The target is a Nudix hydrolase domain-containing protein from Coemansia.

Target sequence: MLYPANELLFSAGAVVFDKARKQVLTIVSTDELRGIEEVMFPKGRIEKGESPEDAAVREVREETGARCNLWPGLMALETRYNAKVLKTKVMYWYAATLVEMGDQQLDKNEKLTIRWVDVDNADSVLSFEEDRELLRVCLCTAAANTEDTSSA

Starting binder sequence: RRVRLVRALDADGEPEVEIELEREDDEDRELVVFRFPDGTERRHDARDRVRLFFRNGKVVDVRVEPAR

Computed backbone of the complex, before any changes:
């Protein structure tokens, strides 16, 4: 795997389902000045020498305390040029299933809480359209995998 | 001119997509090039926001938001 460090920025995150696939794990950030909650999926920068998969699992653990198993395969990939830093951002998205909850490992300046959101309500609860689109793709994949297992 | 190569891997550790940044010879345009295991290729202006969605190692949807 190649990581061209000087011209690209890499991040990874995951849509984490509970074992019943009825809820997804989100992080909630509050803008205290505006009193606004932002509800999104956990993600963060990929570190030197780290695979996107390992980064997604690590960021989920750090931001939410959850240990999870990734579903096989990438769910989404995004590229976006950031003119402020003159670099292309590459974002890796995975789906995952919860294994167990533990404690968040936040930096002292981070104020994030977690929220389990019913998949049936998630479209109205998630703050960003890109996360809503990502969830819909993950749900389609979950349905297809269930059919394969059922038809075996 | 090719600048960088980045890969996303499938469940078997094989590349799902390779990403390159290409600069045009006149340097007024950069492209993001996505190469897939079946040999197909998608090319987009580097300033576009491009989202690829996958299922079982294959692209099933592409969303492109052009730069202004």
């Amino acid at each position: 795997m190649l990581y061209p460090a000087n011209e690209l920025l890499f991040s990874a995150g995951a849509v984490v389902f509970d074992k019943a696939r009825k809820q997804v794990l989100t992080i909630v950030s509050t803008d205290e000045l505006r009193g606004i909650e932002e509800v999104m999926f956990p993600k963060g920068r990929i570190e030197k020498g780290e695979s996107p998969e390992d980064a997604a699992v690590r960021e989920v653990r750090e931001e939410t305390g959850a240990r999870c198993n990734l579903w096989p395969g990438l769910m989404a990939l995004e590229t976006r040029y950031n003119a402020k830093v003159l670099k292309t951002k590459v974002m890796y998205w995975y789906a995952a299933t919860l294994v167990e909850m533990g404690d968040q490992q936040l930096d002292k300046n981070e104020k994030l809480t977690i929220r389990w959101v019913d998949v049936d309500n998630a479209d109205s609860v998630l703050s960003f359209e890109e996360d809503r689109e990502l969830l819909r793709v993950c749900l389609c994949t979950a349905a297809a995998n269930t059919e394969d297992t059922s038809s075996a | 001119r090719r600048v960088r190569l980045v890969r996303a891997l499938d469940a078997d550790g094989e590349p799902e997509v390779e990403i390159e940044l290409e600069r045009e010879d006149d340097e007024d345009r950069e492209l993001v090039v996505f190469r897939f295991p079946d040999g197909t290729e998608r090319r987009h202006d580097a300033r576009d926001r491009v989202r690829l969605f996958f299922r079982n190692g294959k692209v099933v949807d592409v969303r492109v938001e052009p730069a202004r």

None of these binders has been made or tested, so every structure and binding effect is a prediction.

The first mutant carries R49F. In the starting binder, which serves as the parent, R49 on strand 5 lies against target E78, R80 and E130 and forms salt bridges with the glutamates. The mutation is predicted to be tolerated, without benefit, and is not kept. Phenylalanine touches the same residues, so losing the salt bridges may be offset by removing a positive charge near target R80.

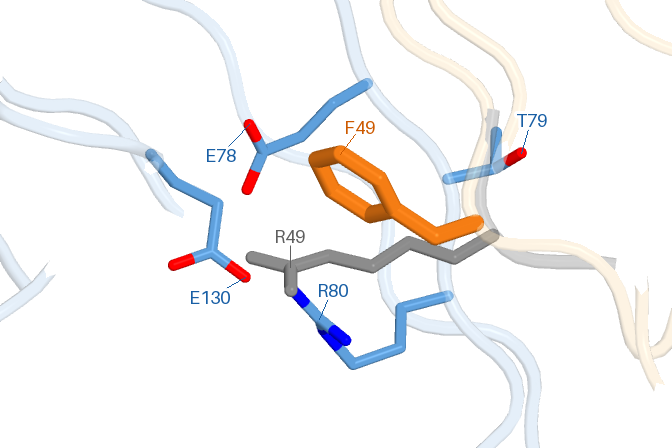
R49F beside target E78, R80 and E130, with the old side chain gray, the new one orange and target residues blue. These views use one predicted model apiece and draw its polar contacts as dashes; the description keeps to bonds found in a majority of the models.

A8V enlarges a strand 1 alanine that only grazes target L74 and Y92. The change is computed to be favorable, and this mutant becomes the parent. Valine rests against target L74, and elsewhere binder A46 gains a backbone hydrogen bond with target Y81. The added methyl groups probably fill a hydrophobic gap, and a beta-branched residue also suits a strand.

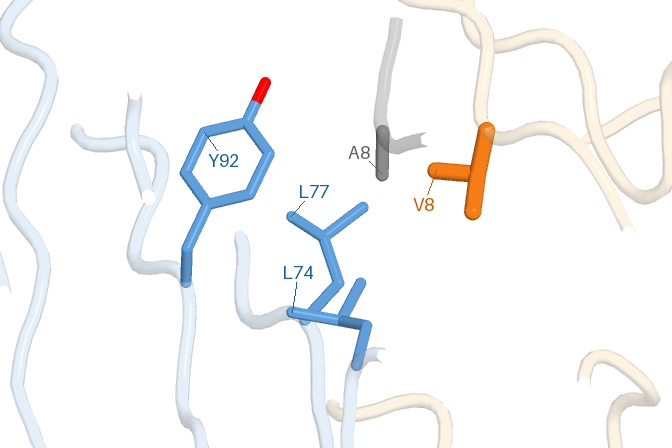
A8V with target L74, L77 and Y92.

On strand 3, R29Y replaces an arginine that brushes target L2. Predicted binding is essentially unchanged, and the parent stays. Tyrosine finds no lasting contact with the target, suggesting that its ring has nothing to settle against here.

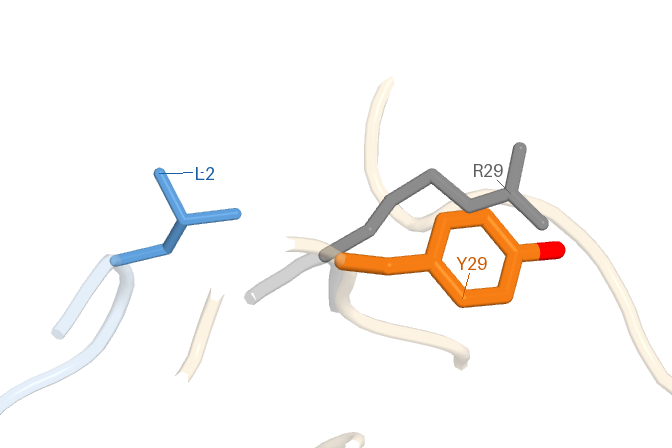
R29Y with target L2.

R49F is now tried on the parent containing V8, where the arginine touches target E78 and R80 and pairs with the charges of E78 and E130. Here the calculation disfavors it. The ring again meets all of these residues but cannot form salt bridges. The contacts do not explain why the same mutation fares differently in the two parents.

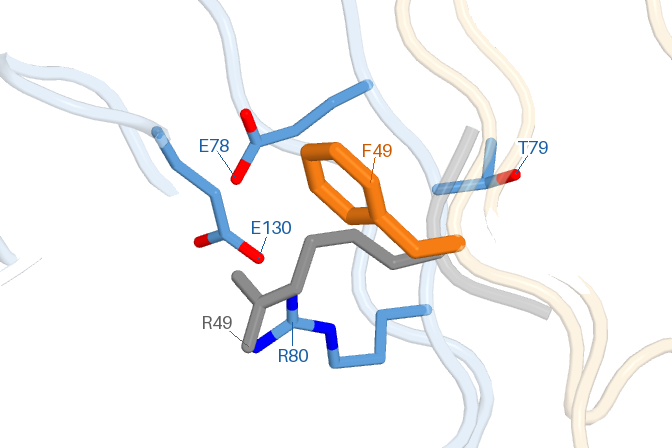
R49F with target E78, T79, R80 and E130.

R49D reverses the charge of that same arginine, the partner of target E78 and E130. This is predicted to impair binding, and arginine is retained. Aspartate keeps contact only with target R80. Although that neighbor is positive, the nearby glutamates probably make this a poor place for a short acidic side chain.

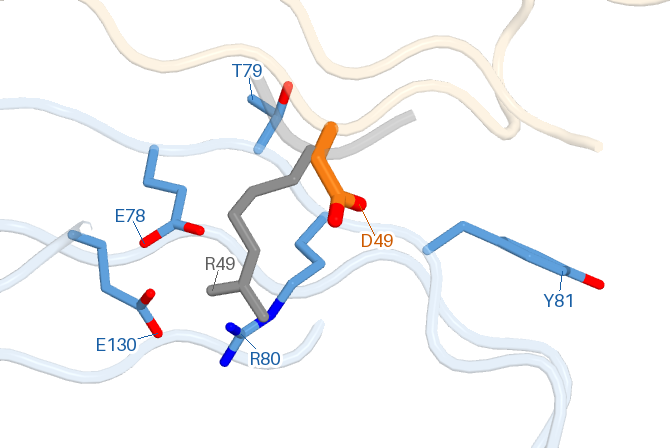
R49D with target E78, R80, Y81 and E130.

In L21M, a strand 2 leucine lying against target L8 and T88 becomes a more flexible methionine. The swap is predicted to be harmless but is not adopted. Methionine keeps target T88 and trades L8 for Y3, while binder V3 picks up target L2. One set of nonpolar contacts seems to substitute for another.

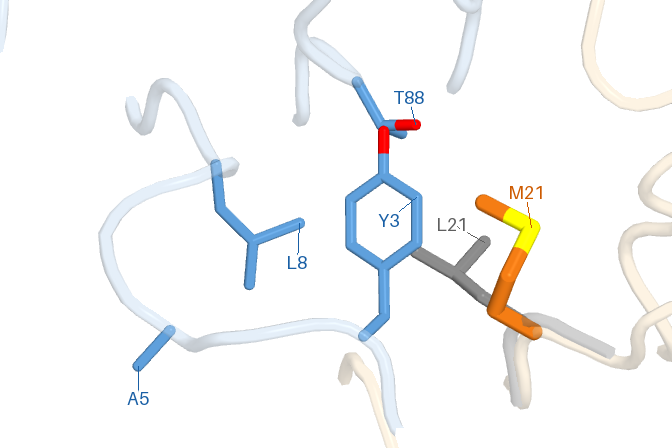
L21M with target Y3, A5, L8 and T88.

F54V shrinks a strand 5 residue that lies across target L74, M75 and A76 and shares a backbone hydrogen bond with M75. It is predicted to be severely damaging and is discarded. Valine preserves the hydrogen bond, but the side-chain packing disappears and the binder shifts on the target. The large ring probably seats this end of the strand in a way that backbone pairing alone cannot.

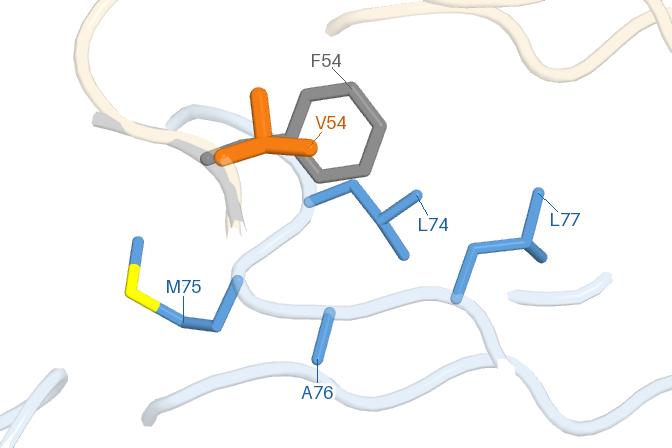
F54V with target L74, M75, A76 and L77.

R29W puts tryptophan in place of the strand 3 arginine that skims target L2. The computed effect is neutral, so the parent stands. Like tyrosine, tryptophan makes no persistent target contact. Binder V3 and E30 gain contacts with target Y3, but these apparently add little.

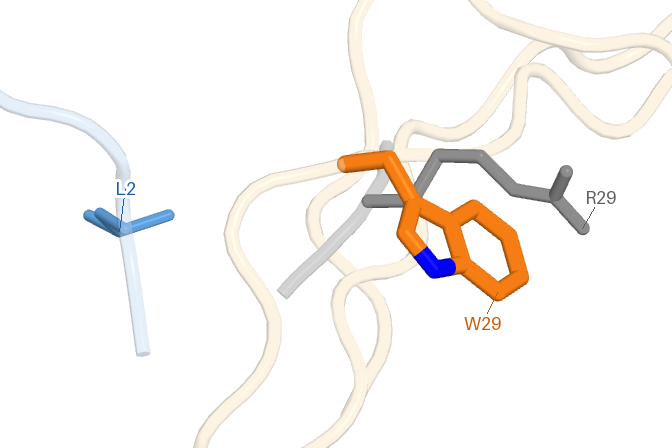
R29W with target L2.

Also on strand 3, V32K replaces a valine in marginal contact with target T79. The mutation is computed to be unfavorable and is dropped. Lysine hydrogen bonds to both the backbone and the side chain of target T79, while binder F34 loses its packing against that threonine. New hydrogen bonds may not repay the cost of displacing an aromatic contact and drawing a charge partly out of water.

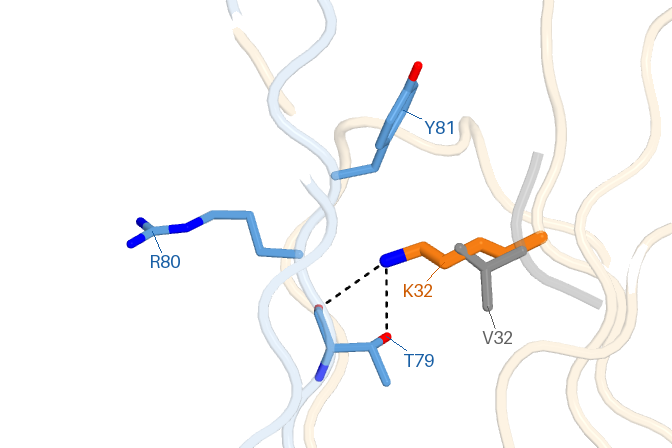
V32K with target T79, R80 and Y81.

D10R flips the charge of a binder loop residue that has no regular contact with the target. The calculation shows no preference, and aspartate stays. Arginine does not engage the target either, so the position is probably too remote for its charge to matter.

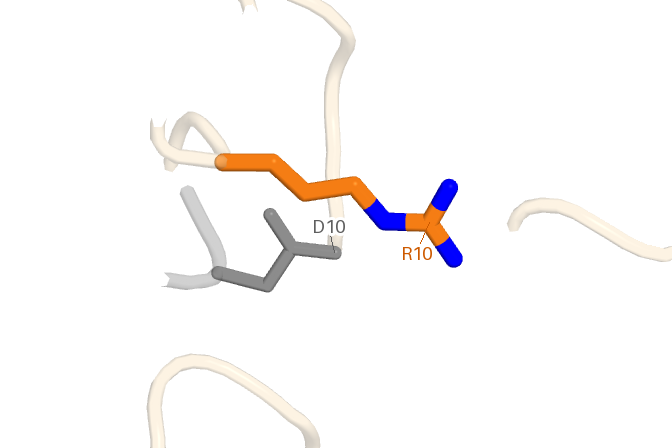
D10R, with no target residue near enough to be drawn.

L52A trims a strand 5 leucine whose backbone hydrogen bonds to that of target L77. The mutation is predicted to be harmful and is not kept. The hydrogen bond survives, but binder F34 again loses contact with target T79. Leucine may work indirectly, supporting the binder side chains that do meet the target.

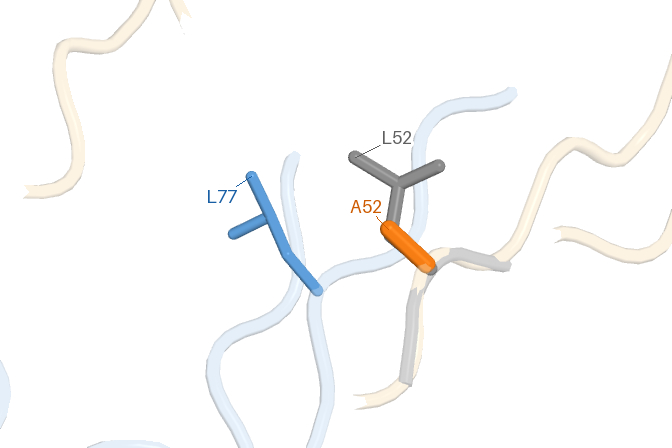
L52A with target L77.

D28E lengthens an acidic side chain on strand 3 that just reaches target L2. Binding is predicted to stay about the same, leaving the parent in place. Glutamate holds no stable target contact, and the faint one it gives up was presumably worth little.

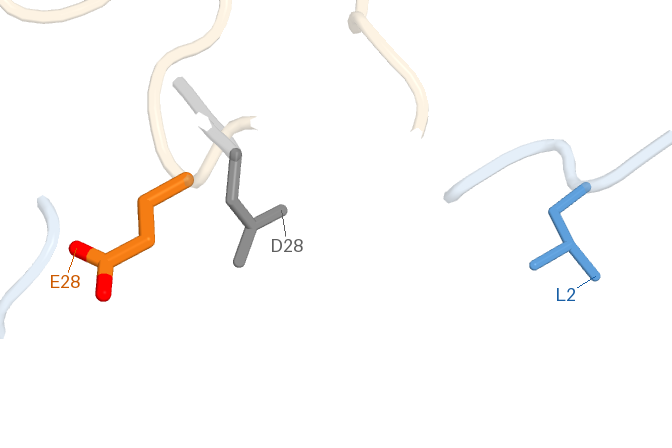
D28E with target L2.

R49L offers an aliphatic replacement for the arginine that bridges to target E78 and E130 and sits beside R80. It is predicted to be tolerated, though it is not carried forward. Leucine lies against target E78 and R80 without any salt bridge, so those bridges appear dispensable. Retained packing and relief of repulsion from R80 may compensate, although the contacts leave unclear why phenylalanine does less well in this parent.

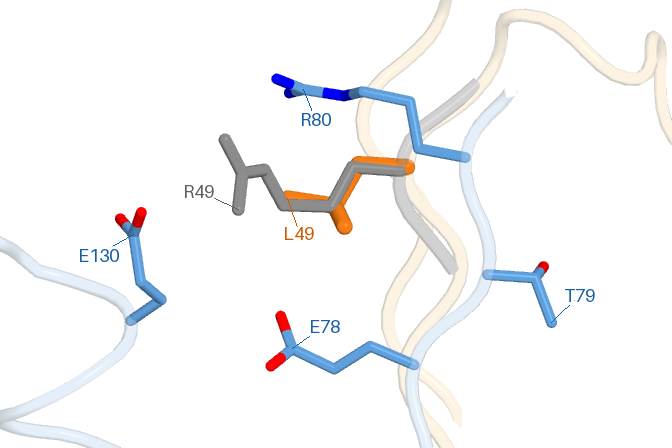
R49L with target E78, T79, R80 and E130.

On strand 1, V6H changes a valine that leans on target F10. The result is computed to be neutral, and valine remains. Histidine keeps target F10, adds L8 and hydrogen bonds to Y92, while binder L21 reaches target E7. These extra contacts may only just cover the cost of placing a polar ring on a hydrophobic patch.

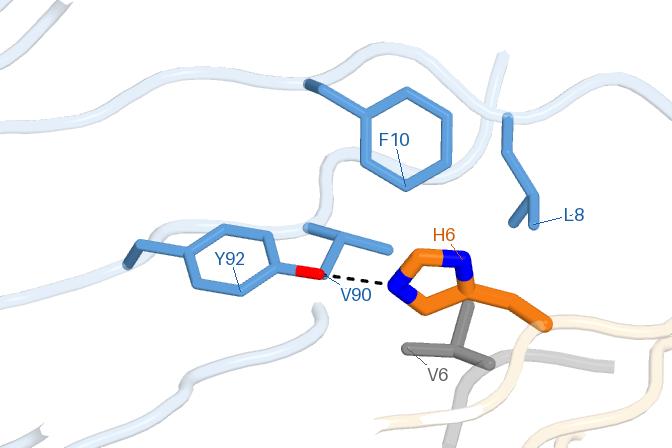
V6H with target L8, F10, V90 and Y92.

L5R alters the neighboring strand 1 leucine, which has no sustained target contact. The mutation is predicted to improve binding and joins A8V in the new parent. Arginine itself only grazes target L8, but the binder's N-terminus engages: R2 meets target E7, and V3 touches target F10 and forms a backbone hydrogen bond with target L8. The benefit therefore seems indirect, perhaps arising from how the start of the chain settles against the target.

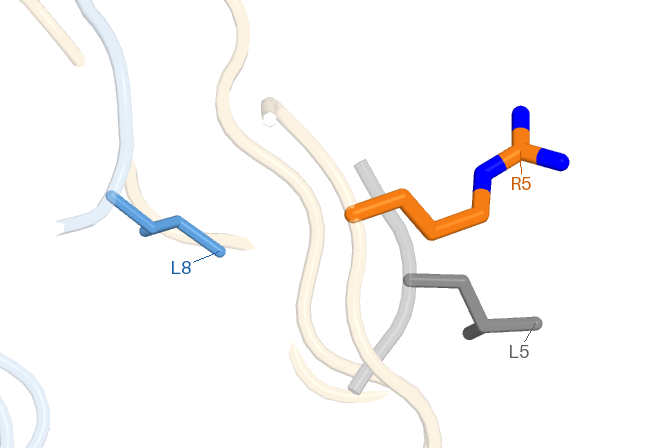
L5R with target L8.

F54D puts a small acid in place of the ring that, in this parent, covers target L74, M75, A76 and L77. The calculation strongly disfavors it, and phenylalanine stays. Only the backbone hydrogen bond to target M75 remains. As with valine, lost packing is the likely cause, perhaps compounded here by a charge against a nonpolar surface.

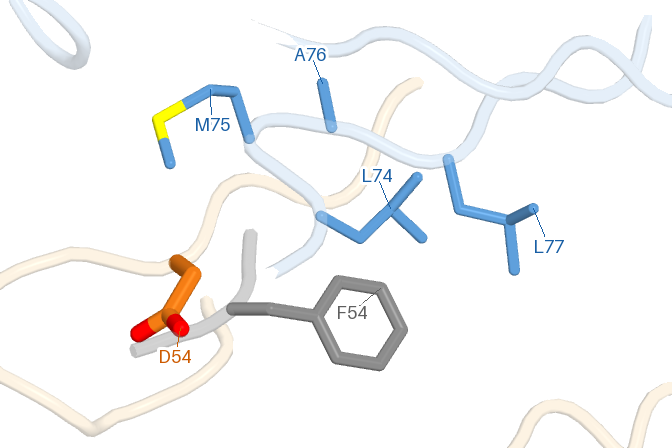
F54D with target L74, M75, A76 and L77.

V6D introduces an acid where the binder's valine now contacts target L8 and F10. This is computed to be highly unfavorable and is rejected. Aspartate keeps only target F10, and binder V3 loses both its backbone bond to target L8 and its contact with F10. Binder I19 also leaves target T79, and new contacts with target L77 and Y92 do not compensate. Since histidine was tolerated in the previous parent, the problem is probably negative charge on this hydrophobic patch more than polarity itself.

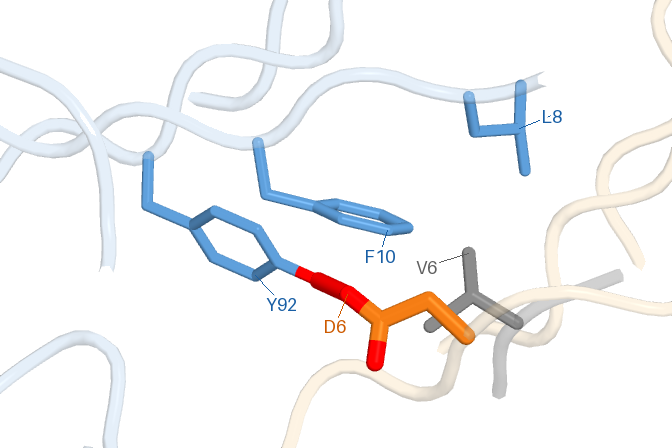
V6D with target L8, F10 and Y92.

D28E is tried again on the parent containing R5, where the aspartate has no consistent target contact. The change is predicted to be harmless and is not retained. Glutamate makes only glancing contact with target M1 and L2, probably too little to matter.

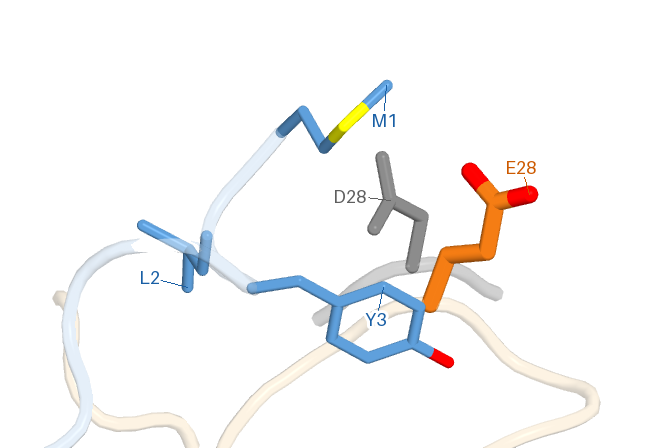
D28E with target M1, L2 and Y3.

R23Y replaces a strand 2 arginine that does not normally touch the target. Computed binding hardly changes, so the parent is kept. Tyrosine does rest against target Y3, but as with L21M and R29W, a contact at this tip of the target chain seems to bring little.

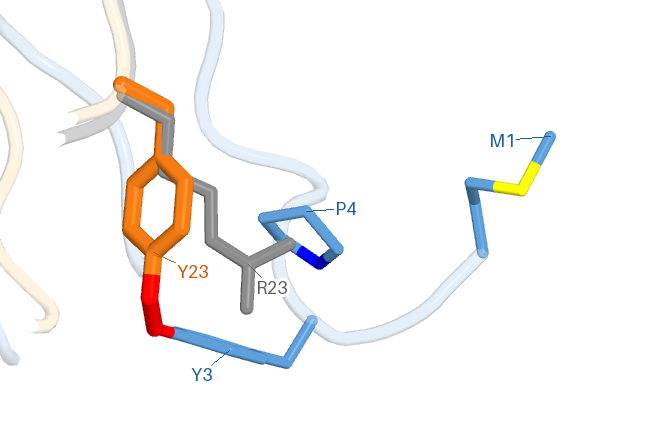
R23Y with target M1, Y3 and P4.

The best design carries A8V and L5R. It is predicted to bind far better than the starting binder, and its interface is modelled with confidence.

Final binder sequence: RRVRRVRVLDADGEPEVEIELEREDDEDRELVVFRFPDGTERRHDARDRVRLFFRNGKVVDVRVEPAR

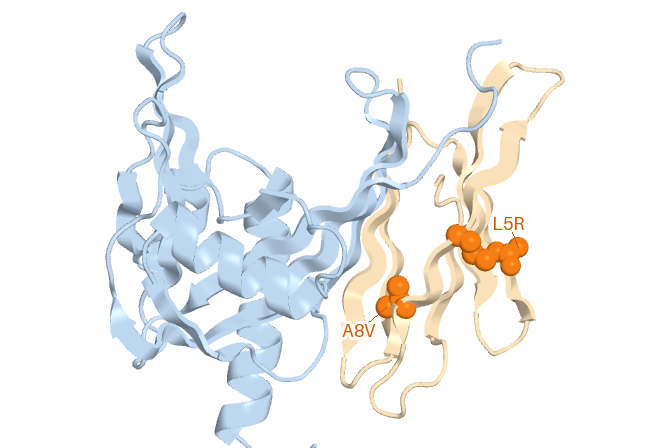
The final complex, with the target pale blue, the binder pale orange and the side chains changed by L5R and A8V as orange spheres.

The predictions favor a binder that pairs its backbone with the target strand running from M75 to Y81, using binder F54, L52, V50 and A46. Along that pairing, they favor a large aromatic side chain at binder position 54 and leucine over alanine at 52. Binder F34 is best left against target T79, with valine preferred to lysine at binder position 32. Nearby, binder F53 covers target A76 and V137, and binder R51 and R63 form salt bridges with target E133, though none of these three was varied. Binder position 49 accepts arginine or leucine, while phenylalanine is neutral at best.

At the binder's N-terminal end, the calculation favors valine at 8 against target L74, valine or histidine at 6 against target L8 and F10, and arginine at 5, which accompanies backbone pairing between binder V3 and target L8. It argues against acidic residues at binder positions 6, 49 and 54 and against shrinking 52 or 54. The mutations tried at peripheral binder positions 10, 23, 28 and 29 offer no predicted gain.